# Substitutions in a minibinder against a Rhizobium TnsA domain protein

The target was the TnsA endonuclease N-terminal domain-containing protein from Rhizobium.

Target sequence: MPWDSFQGELPVLFCAEVSSGVATLLAQPHRLEMRIIEQKRPLIYFPDLELGVDDQFLDELRAGQPFASVAASPRFRTQSAKTCRKIIVEVKRDNDPRRNDPMYIRKLELANEIYRRLNVPFFIVDSDRITAEEIRRFQSLTIDRHARLELLDYDALRGILSVGGEKQPYSRVVAALGGGPVGQAKAAALQVKRVISMDLRSNLIDDTDVNIIVLH

Starting binder sequence: MKSLREIIKEKFYEAMEGMADELKNPKAKEEFEKSMEEMEEMLKEVEKEYEEKGGSDREYLALYSSALLVMRYEFQKLENRMKWEEEER

Modelled complex:
Amino acid sequence: MPWDSFQGELPVLFCAEVSSGVATLLAQPHRLEMRIIEQKRPLIYFPDLELGVDDQFLDELRAGQPFASVAASPRFRTQSAKTCRKIIVEVKRDNDPRRNDPMYIRKLELANEIYRRLNVPFFIVDSDRITAEEIRRFQSLTIDRHARLELLDYDALRGILSVGGEKQPYSRVVAALGGGPVGQAKAAALQVKRVISMDLRSNLIDDTDVNIIVLH
Amino acid sequence: MKSLREIIKEKFYEAMEGMADELKNPKAKEEFEKSMEEMEEMLKEVEKEYEEKGGSDREYLALYSSALLVMRYEFQKLENRMKWEEEER
Repeated sequence: MPWDSFQGELPVLFCAEVSSGVATLLAQPHRLEMRIIEQKRPLIYFPDLELGVDDQFLDELRAGQPFASVAASPRFRTQSAKTCRKIIVEVKRDNDPRRNDPMYIRKLELANEIYRRLNVPFFIVDSDRITAEEIRRFQSLTIDRHARLELLDYDALRGILSVGGEKQPYSRVVAALGGGPVGQAKAAALQVKRVISMDLRSNLIDDTDVNIIVLH
Repeated sequence: MKSLREIIKEKFYEAMEGMADELKNPKAKEEFEKSMEEMEEMLKEVEKEYEEKGGSDREYLALYSSALLVMRYEFQKLENRMKWEEEER
């Protein structure tokens, strides 16, 4: 049902959409058929997501950092879809009626063991741990992803890059893109396109760090 | 002249119709269209709340942009599941 995804998976989808550390996203990438000695029917598992992530993303998740914080961290470069690390993500939330179902828990435990044996990183992400502030921030960027970007916008970025280097304050990037809400919308679109990488770990303010990645 | 909210809704439904048309498998198309109906019902309920609170045009844009992202995820799930079932043949 789409409204289940609206409440459960959507915060994770926002993170993947805006994160400089995510190169690819694939919904329900495969089907696992798992056989248990004491059951005559196999358990069938469809993981929610496969993400193609850079090495930093994977390392931070393995270190136990919150998913949204990992997604929000800026990059100086992006890692291509061909070289990224594939991770499997199951999304859960507190209101999931299966949360305390022993068979669901066993299914996830078996899936985790299979992924471990296959050397496939597997993470259960609690979407309720993604804060409302983080959701609003990422959503705002995804709203503006379709802002029209023109050759003049890329030329403006080249201009500030040539004078001030790769790391720029947000206010300067926005000003170069026309300033105000228009400049902000274009910056959001450039973030989603992985042309720039903003520090999204807190609200965007004038001196938020922005890395210009692709214009070299 | 169409309002911003009317334009947003039109673009959303155009995108959803486009996704439904891309699904070649009749079962997948039927399931996607059912999901479209469920999303429409949810959107009507949330829009009613926004109208009662005096919601802004940006709030409406956020609602429909989020709905579109969810429906693209549902589309991709159906597309992959049908591909899997065909490959088992």

All structures and binding outcomes described here were predicted by computation, and none was measured.

## Trial 1. S65M, V70F and Y73R

With S65M, V70F and Y73R, the binder was predicted to be far outperformed by the starting design, the current lead. On binder helix 3, Ser65 had touched target Ile143, Val70 had lain against target Phe6 and Leu10, and Tyr73 had packed against target Leu13 and Leu49 while hydrogen-bonding to target Glu9. No reliable pose emerged, perhaps because bulk and charge entered closely fitted sites.

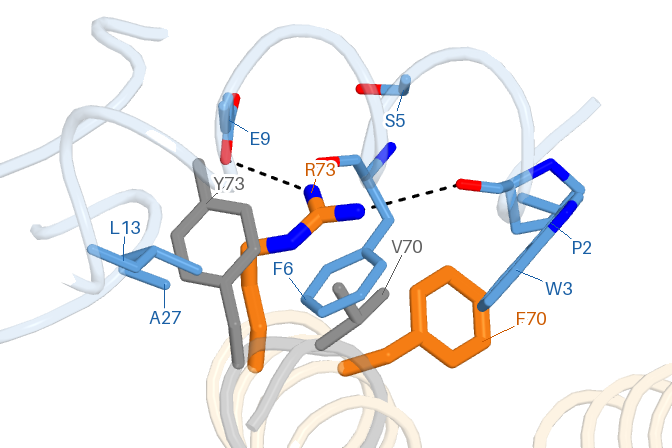
Y73R and V70F near target Phe6, Glu9 and Leu13, with old side chains gray, new ones orange and target residues blue. The close-ups each come from a single predicted structure, whose polar contacts are dashed; the description keeps to bonds found in a majority of the models.

## Trial 2. A62V, Q76M and N80W

A62V, Q76M and N80W marked a large regression in predicted binding. Binder Ala62 had sat against target Gln139 and Ile143, while binder Gln76 and Asn80 had hydrogen-bonded to the backbone of target Ala27. The variant could not be placed confidently, but more hydrophobic side chains may have suited that polar backbone poorly.

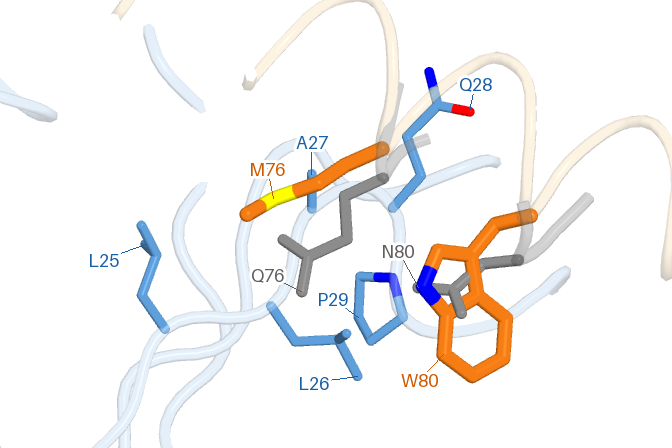
N80W and Q76M beside target Leu25 to Pro29.

## Trial 3. E38K, A67G and V70E

The computed affinity of the E38K, A67G and V70E variant stayed roughly level with the current lead, which was retained. Binder residue 38 moved from target Met1 and Pro2 to Phe6, and binder residue 67 remained peripheral. Binder Glu70 met target Phe6 and Gln7, suggesting a site open enough to tolerate charge.

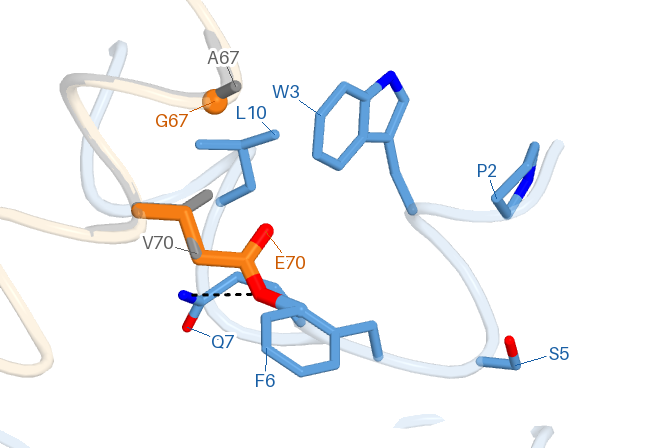
V70E and A67G near target Trp3, Phe6 and Gln7.

## Trial 4. E38Y, A62S and W84Y

The binder with E38Y, A62S and W84Y was expected to bind less avidly than the current lead. Binder Glu38 had touched the target's N-terminus, Ala62 target Ile143, and Trp84 target His30 and Arg31. A smaller ring might have covered that pair less well, although the new pose was uncertain.

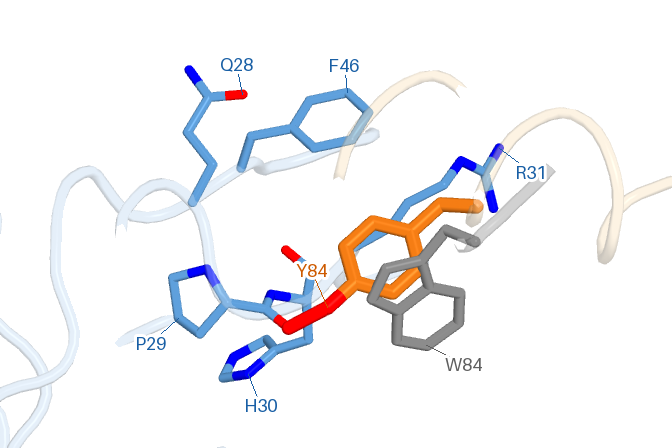
W84Y near target Pro29, His30 and Arg31.

## Trial 5. S35A, N80G and W84R

S35A, N80G and W84R brought a loss of predicted affinity. Binder Ser35 had contacted target Pro2, and no dependable model showed what replaced that contact. Glycine removed the amide that had bonded to target Ala27, and arginine may have been repelled by target Arg31.

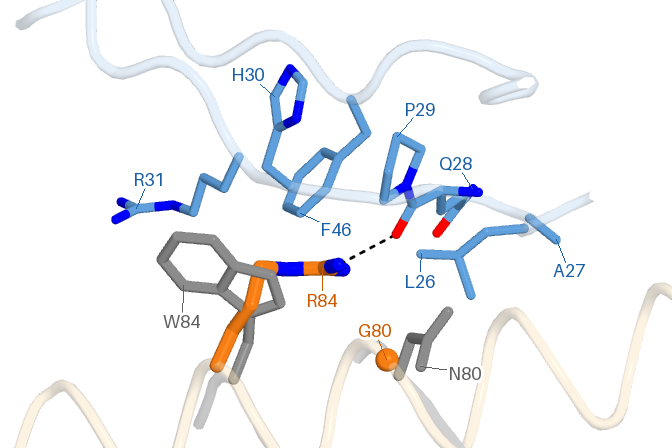
W84R and N80G near target Ala27, His30 and Arg31.

## Trial 6. E38Y, R58Y and Y73N

Against E38Y, R58Y and Y73N, the current lead remained the better predicted binder. Binder Arg58 had formed a salt bridge with target Asp144, which neutral tyrosine could not reproduce, and asparagine lacked the broad ring of binder Tyr73. Either loss could have mattered, but the variant's contacts were unresolved.

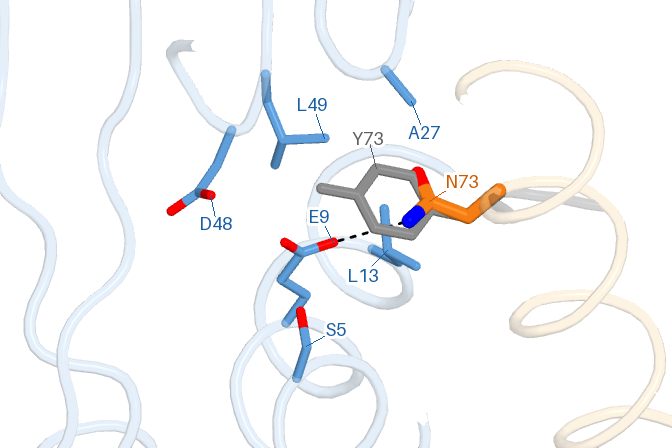
Y73N among target Glu9, Leu13, Asp48 and Leu49.

## Trial 7. L69A, K77Q and N80Q

L69A, K77Q and N80Q amounted to a steep regression in modelled binding. Binder Leu69 had rested on target Leu10 and Phe14, while binder Lys77 and Asn80 had engaged the segment around target Ala27. No trustworthy pose was found; alanine plausibly left the hydrophobic patch underfilled.

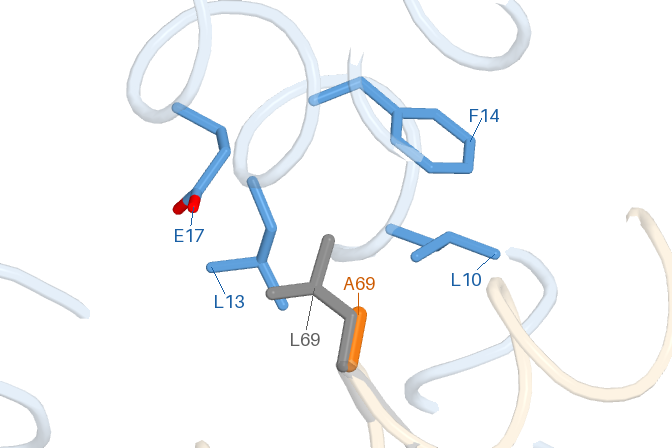
L69A, overlaid on the earlier design's pose, near target Leu10, Leu13 and Phe14.

## Trial 8. L69G, Y73Q and W84F

The predicted affinity of the L69G, Y73Q and W84F variant sank far below the current lead. Three packing side chains of binder helix 3 shrank together, and the complex became uncertain. Lost cover for target Leu13 and Phe14 was one possible cause, and a helix loosened by glycine another.

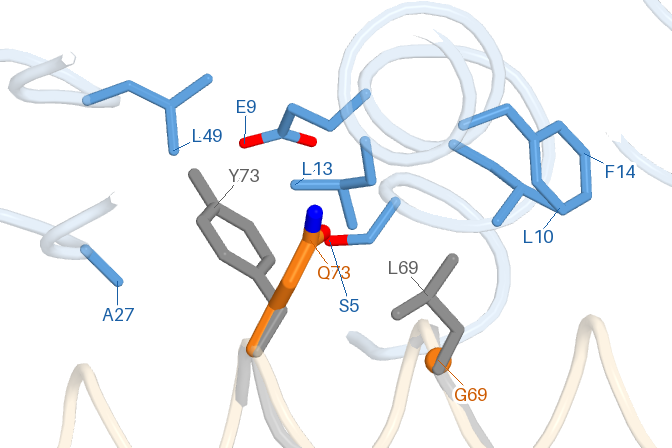
Y73Q and L69G, overlaid on the earlier design's pose, near target Leu13, Phe14 and Leu49.

## Trial 9. E38K, S66N and E88K

With E38K, S66N and E88K, the binder was expected to hold the target less tightly. Binder Ser66 had hydrogen-bonded to target Gln139, and binder Glu88 had paired with target Arg31. Asparagine may have crowded the first site and lysine reversed the charge at the second, but no convincing pose tested either explanation.

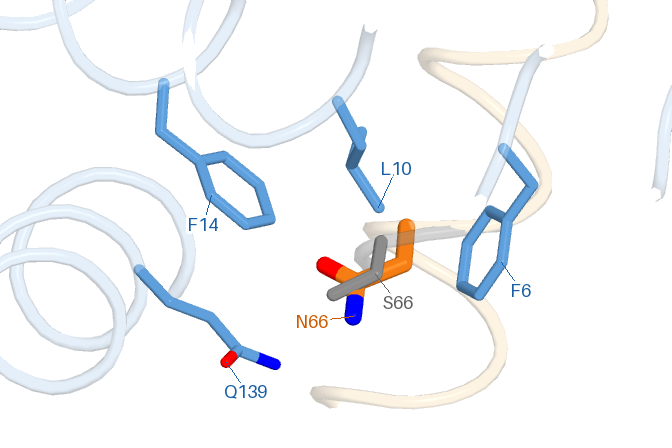
S66N near target Phe6, Leu10 and Gln139.

## Trial 10. L61M, A62G and E88Q

L61M, A62G and E88Q gave a gain in predicted affinity and were carried forward. Binder Met61 still lay against target Ile143, and binder Gly62 kept the backbone hydrogen bond to target Gln139 while losing alanine's packing. The salt bridge to target Arg31 disappeared, as did contact between binder Trp84 and target His30. The contacts therefore did not explain the gain.

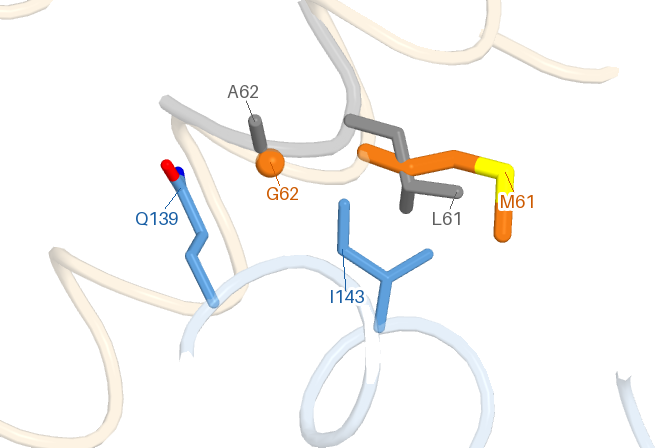
A62G and L61M beside target Gln139 and Ile143.

## Trial 11. A67I, E74I and K77E

A67I, E74I and K77E left the current lead much the better predicted binder. Binder Ala67 had only grazed target Phe6, whereas binder Glu74 had hydrogen-bonded to target Ser5 and binder Lys77 had touched target Gln28. The new arrangement was unclear, though isoleucine could not have supplied that side-chain bond.

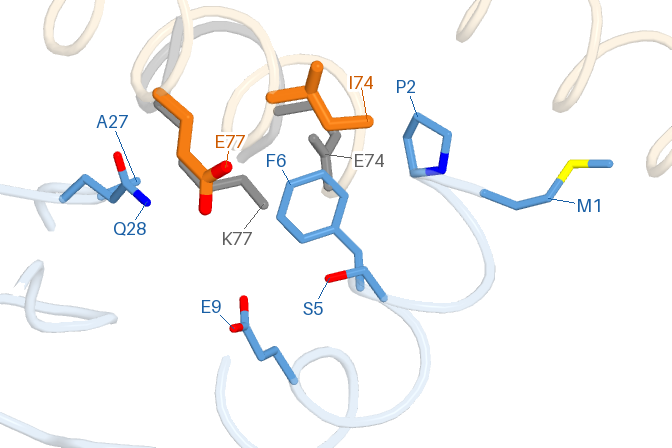
K77E and E74I near target Ser5, Glu9 and Gln28.

## Trial 12. R72A, E74R and N80P

R72A, E74R and N80P produced a large regression in computed binding. Binder Arg72 had formed a salt bridge with target Glu17, despite lying near target Arg145. Alanine removed that charge, while proline forfeited the bond to target Ala27 and may have distorted the binder helix. No secure pose was available to examine.

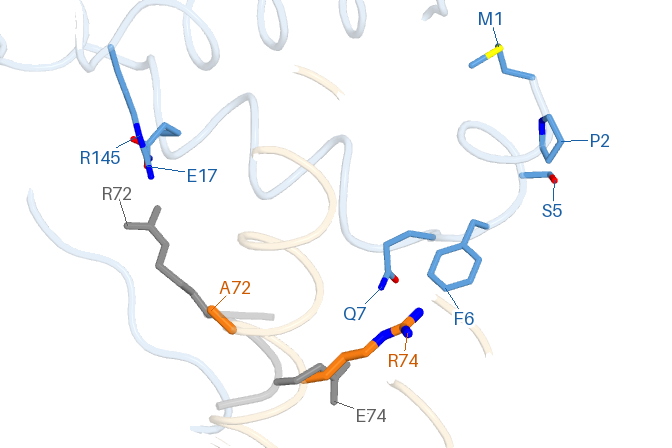
E74R and R72A near target Ser5, Glu17 and Arg145.

## Trial 13. Y73N, E74T and Q76Y

The modelled affinity of the Y73N, E74T and Q76Y variant fell far below the current lead. Binder Asn73 still reached target Glu9 and Leu13 but lost target Ser5, Ala27 and Leu49. Binder Thr74 made no consistent contact, and binder Tyr76 touched target Ala27 without the former hydrogen bond. A new salt bridge from binder Lys77 to target Glu9 apparently did not compensate.

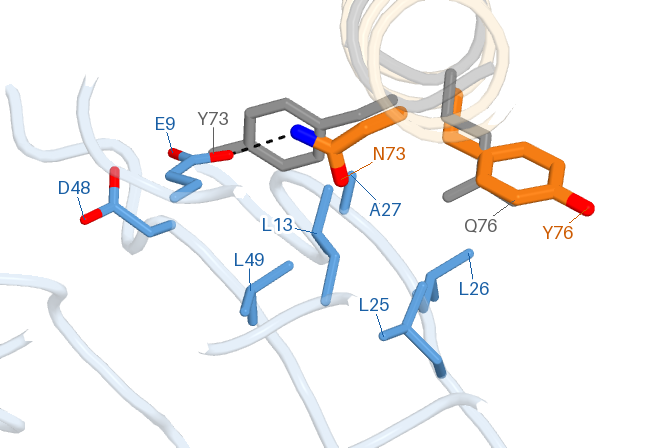
Y73N and Q76Y near target Glu9, Leu13, Ala27 and Leu49.

## Trial 14. M42G, Q76S and E85L

The binder with M42G, Q76S and E85L was expected to bind more avidly and became the current lead. Binder Ser76 preserved the backbone bond to target Ala27, and binder residue 85 still lacked a stable partner. Removing binder Met42 from target Trp3 and Phe6 may have let that segment resettle, since binder Val70 now met target Trp3 and binder Tyr73 met target Phe6. No single substitution could be credited.

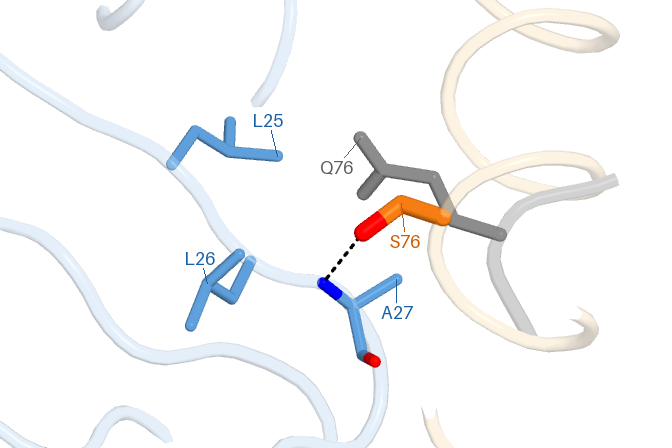
Q76S beside target Leu25, Leu26 and Ala27.

## Trial 15. K11D, L63K and S66T

K11D, L63K and S66T yielded a predicted affinity gain and were all kept. Whereas binder Lys11 had made no lasting contact, Asp11 hydrogen-bonded to target His146 and formed a salt bridge with target Arg148. Binder Leu4 and Ile7 also joined this loop, suggesting that complementary charge helped engage helix 1. Binder Lys63 stayed against target Trp3, and binder Thr66 kept the bond to target Gln139 while reaching target Leu10, plausibly through its added methyl group.

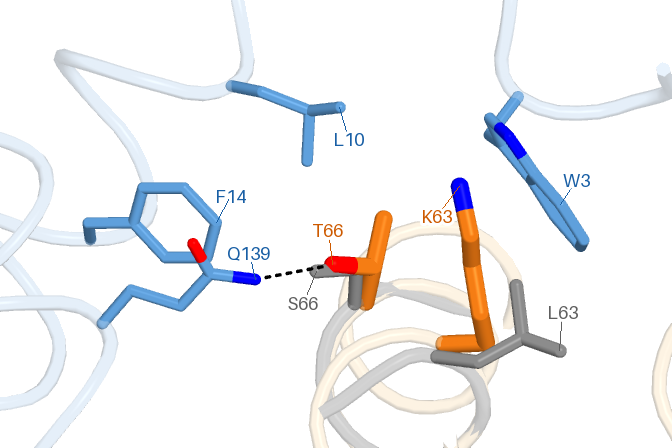
S66T and L63K near target Trp3, Leu10 and Gln139.

## Trial 16. E38K, L69I and M82Y

With E38K, L69I and M82Y, the binder was predicted to roughly match the current lead and was not adopted. Binder Ile69 kept target Phe14 and exchanged target Glu17 for Leu13 and Thr142, suggesting that a similarly sized hydrophobic residue sufficed. Binder positions 38 and 82 had little or no contact before or after.

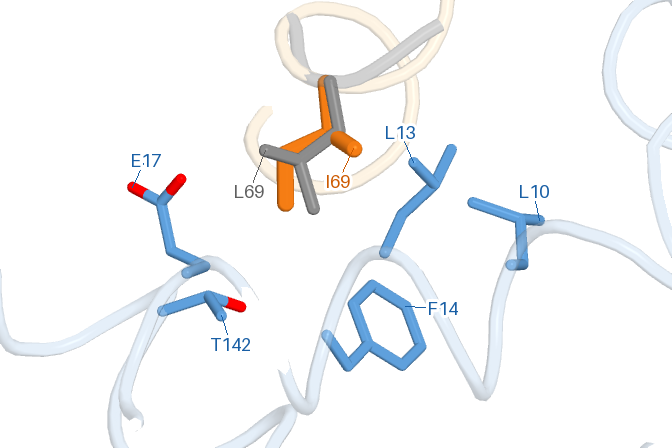
L69I among target Leu13, Phe14, Glu17 and Thr142.

## Trial 17. S65A, E74Q and L78I

S65A, E74Q and L78I made no appreciable change to predicted binding, so the current lead stood. Binder Ala65 replaced serine's hydrogen bonds to target Thr142 with packing, implying that those bonds were dispensable here. Binder Gln74 remained against target Phe6, and binder residue 78 still had no regular partner.

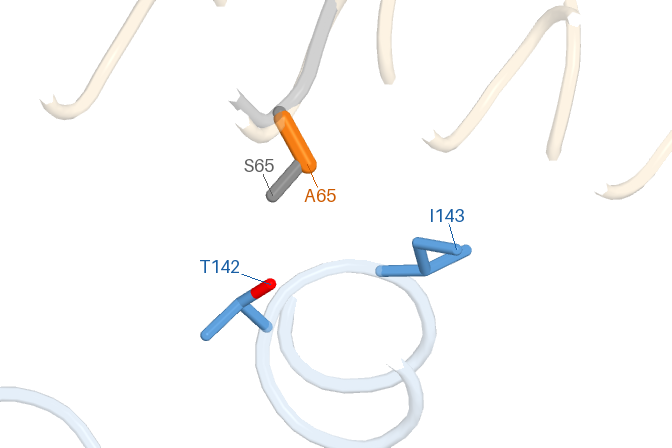
S65A beside target Thr142 and Ile143.

## The resulting design and the target's preferences

The best design came from trial 15 and was predicted to bind far better than the start. It carried K11D, M42G, L61M, A62G, L63K, S66T, Q76S, E85L and E88Q.

Final binder sequence: MKSLREIIKEDFYEAMEGMADELKNPKAKEEFEKSMEEMEEGLKEVEKEYEEKGGSDREYMGKYSTALLVMRYEFSKLENRMKWLEEQR

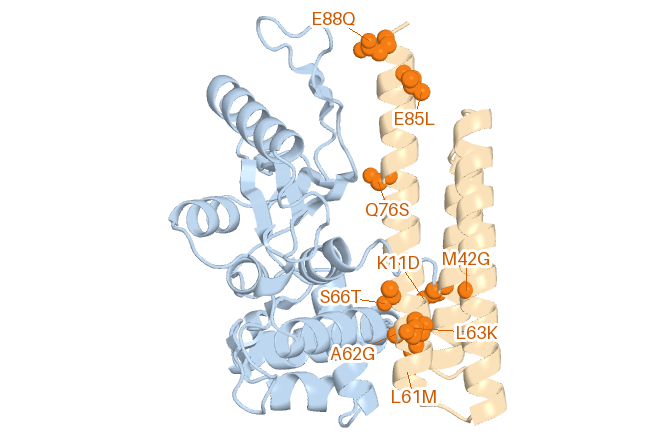
The final complex, with the target pale blue, the binder pale orange and side chains differing from the start as orange spheres.

Because substitutions came in groups, preferences at single positions remained inferences. The predictions favored an interface carried by binder helix 3, with leucine or isoleucine at 69 against target Phe14, tyrosine at 73 against target Leu13 and Leu49, and a hydrophobic residue at 61 against target Ile143. Around these, they favored glycine at binder position 62, tryptophan at 84, and compact hydrogen-bonding side chains: binder Thr66 for target Gln139, and binder Ser76 and Asn80 for the backbone of target Ala27. Binder Asp11, Arg58 and Arg72 complemented target Arg148, Asp144 and Glu17, respectively.

The predictions disfavored every combination that shortened binder Leu69 or replaced binder Tyr73, Lys77, Asn80 or Trp84. They tolerated losing the bulk of binder Met42 and the charge of binder Glu88, so not every starting contact needed preserving.